Substitutions in a nanobody against a RelE family toxin

The target was a type II toxin-antitoxin system RelE family toxin from an uncultured Tessaracoccus species.

Target sequence: MAWTIEFTTKAAKAFRKLDKPVQRRIATFLRDVADGEPRRKGKPLKADLAGLWRWPVGDWRVVANLEDDVLLILVVDVDHRSRVYTQ

Starting nanobody, numbered sequentially: QVQLQESGGGLVQAGGSLRLSCAASGRTSDLRTMGWFRKAPGKEREFVAAIRLLGGKTYYADSVKGRFAFSRDNAKNTVYLQMNSLKPEDTAVYYCVAQEFYVGDLSDPEFYDYWGQGTQVTVSS

Computed backbone of the complex, before any changes:
């Protein structure tokens, strides 16, 4: 059974501010990982002990909580990979 | 890319009924939620109803609950809003909306990726 994708309100706001082609690229990526094994790509966010997962998508980073019991990818953040660089 | 086309709007007397339709075309397999917003003059766009396409769960604004009913046809690319017991305050342009990913807050128009052109509903007293 495929994983369900949901955004937190904060992540949805960040996502909607992105240029449309970037939104489309991230959307395509998320659908691809949701159809398979989300942890096959990306890395854990181990430094924060949050148990979150991250994927690079172009110049952007997508951070999610992966809830295996309900097969949910909950996107909690979408951000430029170099926040200091883009500021 | 998805296009949404509303139909079924018009003029109706208070207490009457009207059925809106929204046909989706394009890359519709990516859609997860379809719904309706409305805009009355001098007011912000207001959430009316939505359906989560996987599982078919429906959601209604309190102001329309019990009077409006969501349905979809066999093709699932078309949704309907049956509006009964219409009131003058239901007068608005009704927009079909759709989103590609679930967001818990269904009431914020910002989170809907696709918008139809709107269909006018006018309820006279």
């Amino acid at each position: 059974m495929a994983w369900t994708i949901e955004f937190t309100t904060k992540a949805a706001k960040a996502f909607r501010k992105l240029d449309k082609p970037v939104q489309r690229r991230i959307a395509t990526f998320l659908r691809d990982v949701a159809d398979g094994e989300p942890r096959r790509k990306g890395k854990p966010l181990k430094a924060d002990l949050a148990g979150l997962w991250r994927w690079p998508v172009g110049d952007w980073r997508v951070v999610a909580n992966l809830e295996d019991d309900v097969l949910l990818i909950l996107v909690v953040d979408v951000d430029h990979r170099s926040r200091v660089y883009t500021q | 890319q998805v296009q949404l086309q509303e139909s079924g709007g018009g003029l109706v007397q208070a207490g009457g009924s009207l059925r809106l339709s929204c046909a989706a075309s394009g890359r519709t397999s990516d859609l997860r939620t379809m719904g309706w917003f409305r805009k009355a003059p001098g007011k912000e766009r207001e959430f009316v109803a939505a359906i989560r396409l996987l599982g078919g769960k429906t959601y209604y604004a309190d102001s329309v609950k019990g009077r409006f009913a969501f349905s979809r046809d066999n093709a699932k690319n078309t949704v309907y809003l049956q509006m009964n017991s219409l009131k003058p305050e239901d007068t608005a342009v009704y927009y079909c909306v759709a989103q590609e990913f679930y967001v818990g807050d269904l009431s914020d128009p910002e989170f809907y990726d696709y918008w139809g052109q709107g269909t006018q509903v006018t309820v006279s007293s």

All structures and binding effects described here were predicted by computer, and none was measured experimentally.

The first mutant was D30E/E110I/F111L. Nanobody D30, in CDR1, had formed a salt bridge with target R31. In CDR3, E110 had grazed target K13 and R16, while F111 lay against target T9, A12 and K13 and hydrogen-bonded to R16 through its backbone. The combination was predicted to strengthen binding and became the parent. E30 kept the bridge, L111 covered A12 and K13, and the backbones of I110 and Y112 bonded to R16. Nanobody F101 also reached target F15, and D108 gained a salt bridge with target K13. No substitution could be credited individually.

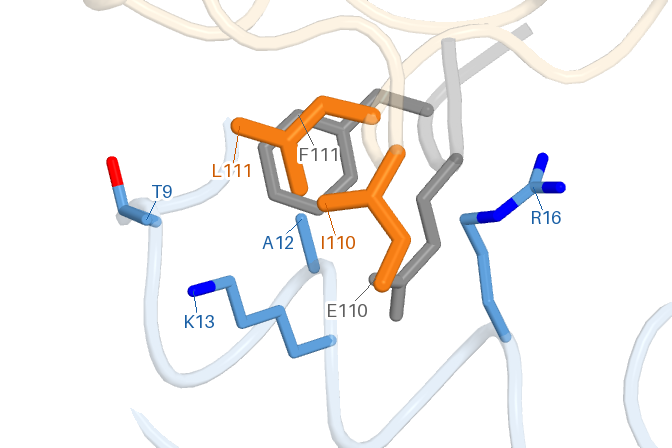
F111L and E110I beside target T9, A12, K13 and R16, with old side chains gray, new ones orange and target residues blue. In every panel, a dashed line is a polar contact in that particular model; the discussion ignores those that don't recur across predictions.

E30N replaced the glutamate paired with target R31. It was expected to hurt, so E30 stayed. Asparagine still touched the arginine but made no salt bridge, and I110 lost its bond to target R16, although D105 gained contact with target T9. Negative charge probably matters at position 30.

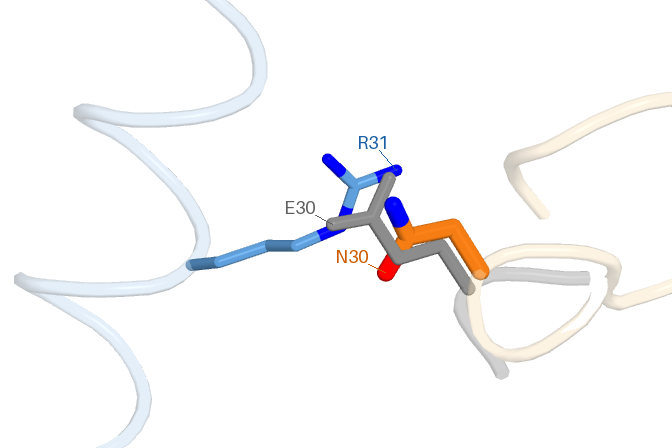
E30N beside target R31.

In F101L/I110V, the original phenylalanine had nestled among target I5, F7, F15 and A27, and I110 had bonded to target R16 through its backbone. Predicted binding weakened sharply, and the mutant could not be placed reliably on the target. Leucine may fill that hydrophobic patch less well than a flat ring, though valine could share the blame.

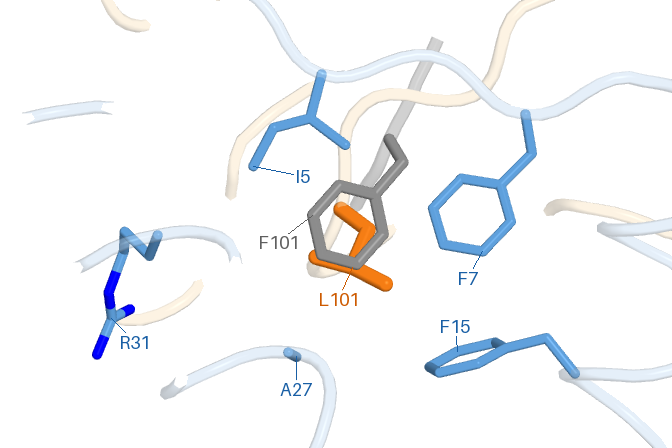
F101L among target I5, F7, F15, A27 and R31.

L111D put an acid where leucine had rested on target A12 and K13. This was expected to hurt badly, and no dependable complex emerged. Despite the nearby positive charge, the spot seems to need a nonpolar group against the alanine and the lysine's hydrocarbon stem.

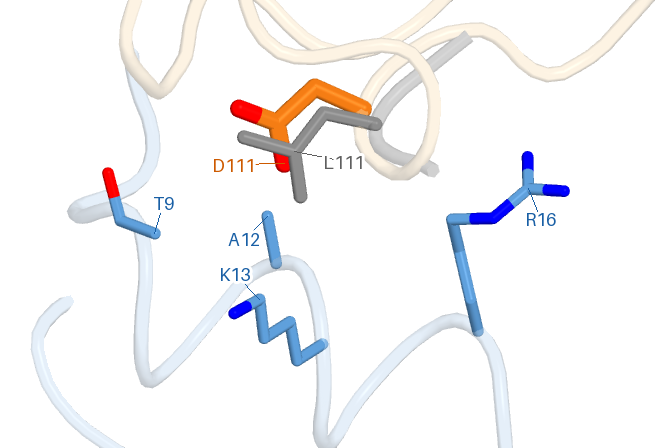
L111D overlaid on the parent's pose, near target T9, A12, K13 and R16.

E100L/Y102F/D108R altered two salt bridges, from E100 to target R31 and from D108 to target K13. It also changed Y102, which lay against target T4 and E6 and shared a backbone hydrogen bond with target F7. Binding was predicted to weaken greatly, with no clear binding mode. Removing both acids and bringing arginine near a lysine plausibly spoiled the charge match, but the effects were not separated.

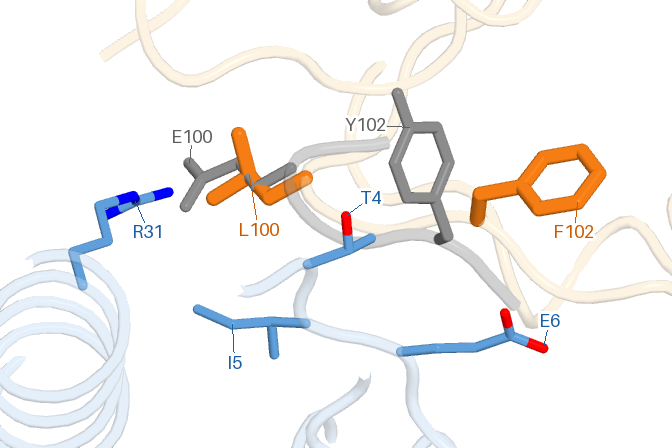
Y102F and E100L overlaid on the parent's pose, near target T4, I5, E6 and R31.

F101I changed only the residue touching target I5, F7, F15 and A27. A large loss of binding was predicted, and the nanobody's position became uncertain. Hydrophobicity alone was apparently insufficient, perhaps because a shorter, branched side chain cannot reproduce the ring's shape.

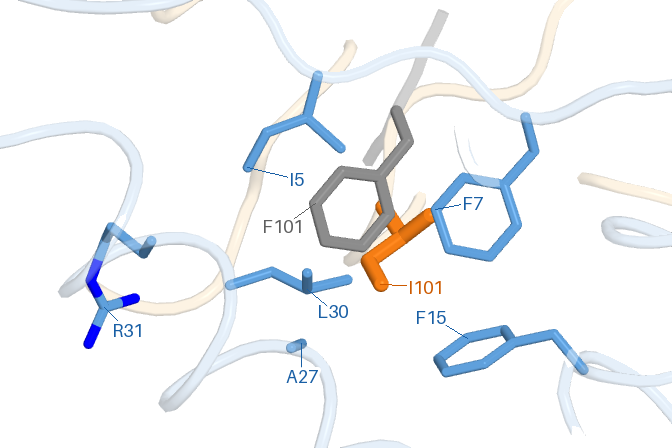
F101I among target I5, F7, F15, A27, L30 and R31.

D108A removed the carboxylate that paired with target K13. By itself it was expected to hurt severely, leaving no trustworthy model of the complex. This suggested that the salt bridge gained in the first mutant was an important anchor.

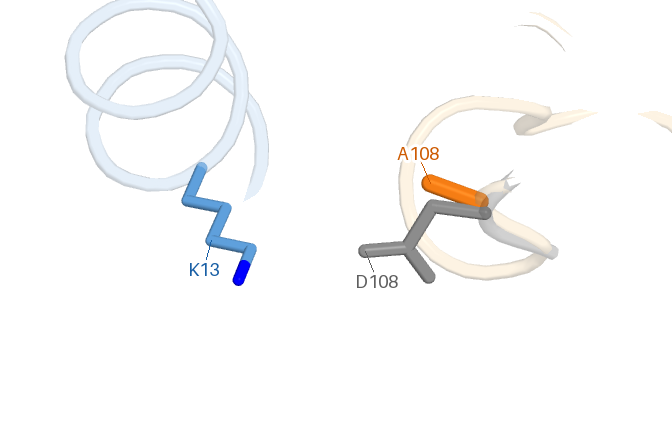
D108A overlaid on the parent's pose, beside target K13.

Y102A trimmed away the ring that lay on target T4 and E6, at a position whose backbone bonded to target F7. The prediction was much weaker binding, without a settled pose. Alanine can make the same backbone bond, so the tyrosine side chain probably supplied needed packing or held the loop in place.

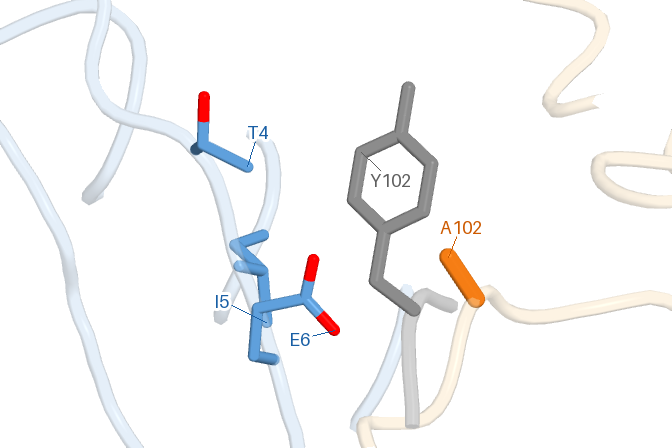
Y102A near target T4, I5 and E6.

E30D/F101Y/Y102F shortened the acid facing target R31, added a hydroxyl to the ring in the hydrophobic patch, and removed one from the ring on target T4 and E6. Together these were predicted to weaken binding greatly, and no reliable arrangement was found. Aspartate had bridged to R31 in the starting design, so the ring changes seemed the likelier cause.

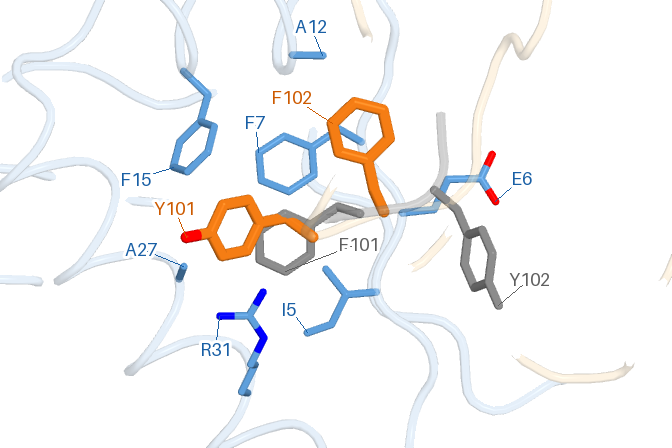
F101Y and Y102F overlaid on the parent's pose, near target I5, E6, F7, F15 and A27.

F101Y/D105M/L111M involved the same phenylalanine, an aspartate that only brushed target T9, and the leucine on target A12 and K13. It too was expected to hurt badly, and its contacts could not be modelled with confidence. F101Y was shared with the previous mutant, but either methionine might have contributed.

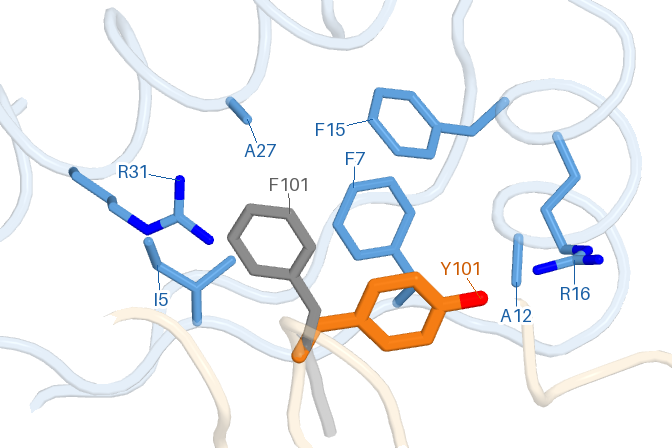
F101Y overlaid on the parent's pose, near target I5, F7, F15, A27 and R31.

V103W enlarged a residue that had touched only target A12. Binding was predicted to weaken, and valine was retained. Tryptophan reached target F7, F15 and R16 as well, while the G104 backbone bonded to target F7 and D105 engaged target T9. These added contacts did not explain the loss, though accommodating the bulky ring may have strained the loop.

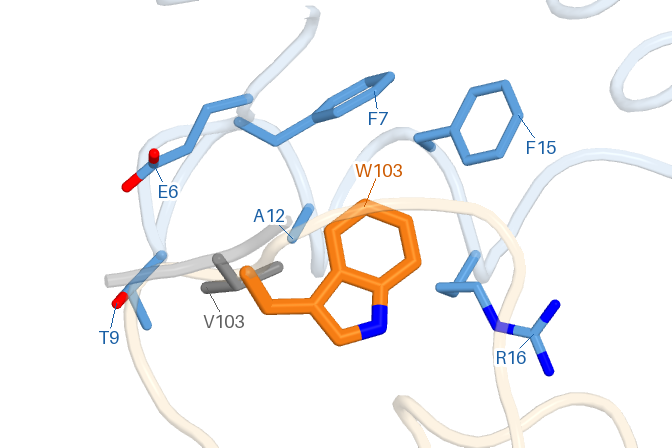
V103W among target E6, F7, T9, A12, F15 and R16.

Y102I/G104S/Y112A replaced the tyrosine on target T4 and E6, a glycine that skimmed target E6 and F7, and the tyrosine whose backbone bonded to target R16. The set was expected to hurt greatly and gave no convincing complex. That agreed with Y102A in suggesting a need for the ring at 102, without isolating it.

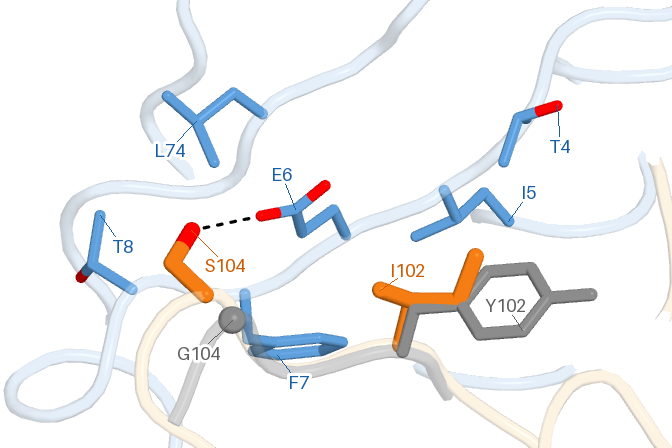
Y102I and G104S near target T4, I5, E6, F7, T8 and L74.

G104E/I110Q changed that same glycine, along with the isoleucine whose backbone bonded to target R16. The pair was expected to help and became the new parent. E104 made a backbone-to-backbone hydrogen bond with target F7 and leaned on T8, while nanobody D105 settled against target T9. Q110 kept the R16 bond, although Y112 lost its own and F101 no longer reached target F15. Closer pairing of CDR3 with the target's strand and adjoining loop may explain the gain, but glutamine could also have contributed.

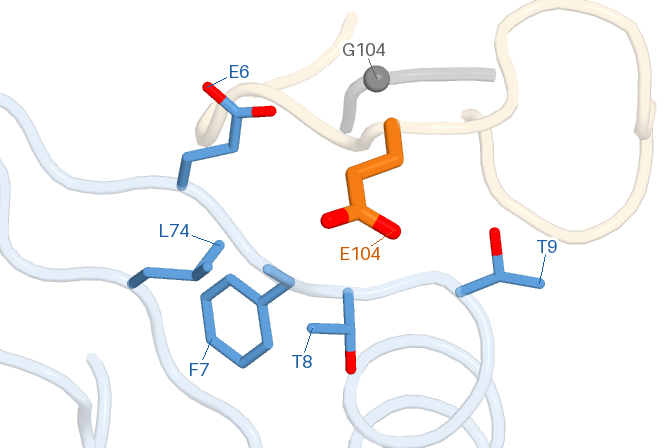
G104E near target E6, F7, T8, T9 and L74.

E104D/L111F shortened the glutamate on target F7 and T8 and restored phenylalanine where leucine touched target A12 and K13. It was predicted to weaken binding greatly and was dropped. D104 kept its contacts and added hydrogen bonds to target T9, and F111 regained its starting contacts. However, nanobody D105 left T9, and D108 lost its salt bridge with target K13. That bridge was also absent from the starting design, so F111 may disfavor it, although neither substitution was tested alone.

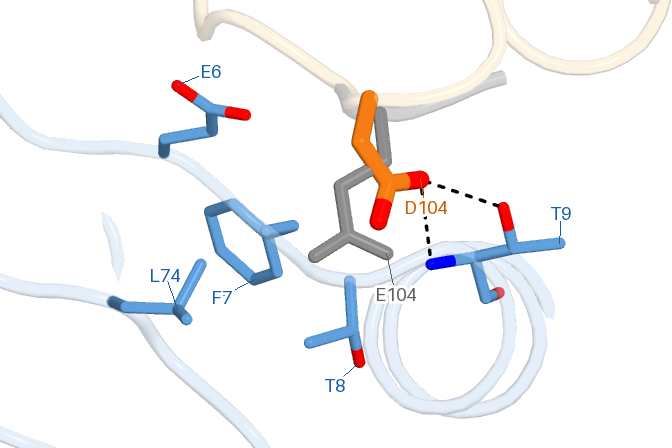
E104D near target E6, F7, T8, T9 and L74.

F101Y on its own added a hydroxyl to the ring, which in this parent touched target I5, F7, A27 and R31. Predicted binding fell steeply, and the nanobody had no well-defined placement. The patch may lack room or a hydrogen-bond partner for the hydroxyl, which could also account for both earlier mutants containing F101Y.

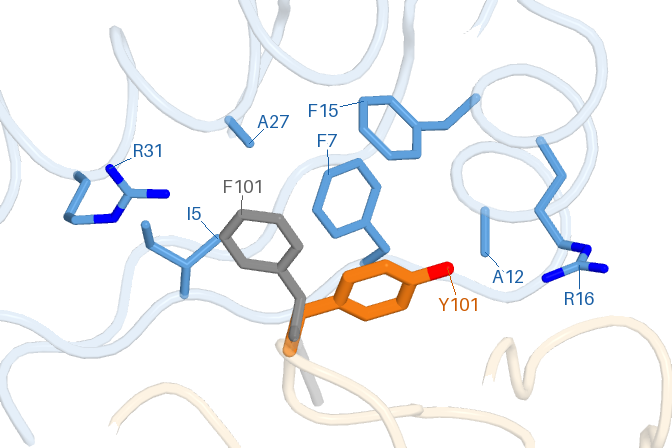
F101Y among target I5, F7, A12, F15, R16, A27 and R31.

D105T exchanged the aspartate resting on target T9 for a neutral, branched residue. It was predicted to strengthen binding substantially and was kept. Threonine touched the same target residue, so the contacts did not explain the gain. One possibility is that it costs less to strip water from threonine than from a carboxylate.

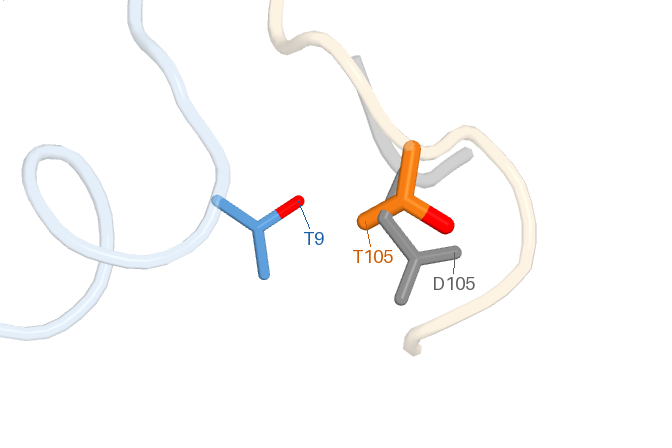
D105T beside target T9.

The best design overall was D30E/G104E/D105T/E110Q/F111L. It had a confidently modelled interface and was predicted to bind far more strongly than the starting nanobody.

Final sequence: QVQLQESGGGLVQAGGSLRLSCAASGRTSELRTMGWFRKAPGKEREFVAAIRLLGGKTYYADSVKGRFAFSRDNAKNTVYLQMNSLKPEDTAVYYCVAQEFYVETLSDPQLYDYWGQGTQVTVSS

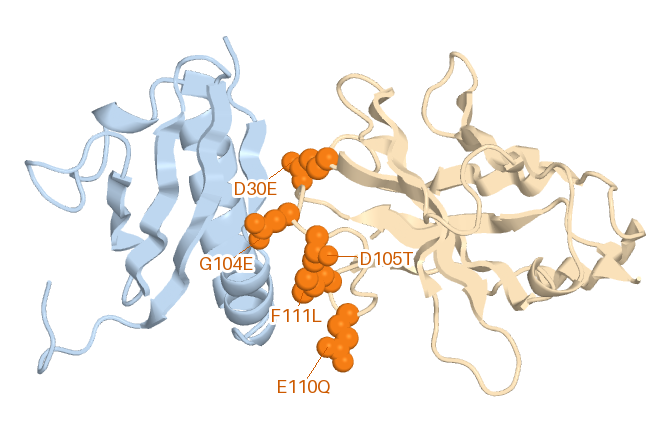
The final complex, with the target pale blue, the nanobody pale orange and side chains that differ from the start as orange spheres.

Against this target, the predictions favored a nonpolar CDR3 core bordered by acids. At its center were phenylalanine at 101, against target I5, F7, A27 and R31, and tyrosine at 102, over target T4 and E6. Compact valine at 103 and leucine at 111 covered target A12. The backbones of Y102 and E104 paired with target F7, and neutral threonine at 105 suited target T9 much better than aspartate. Position 110 bonded to target R16 through its backbone with either isoleucine or glutamine.

Among the acids, the predictions strongly favored D108 opposite target K13 and also supported a negative charge at 30 opposite target R31. The final model had further salt bridges from nanobody E100, D113 and R52 to target R31, R16 and E6, respectively, though none was tested individually. The changes to avoid were an aliphatic residue or tyrosine at 101, loss of the ring at 102, tryptophan at 103, aspartate at 111, and anything that sacrificed the D108 bridge, even in exchange for additional contacts.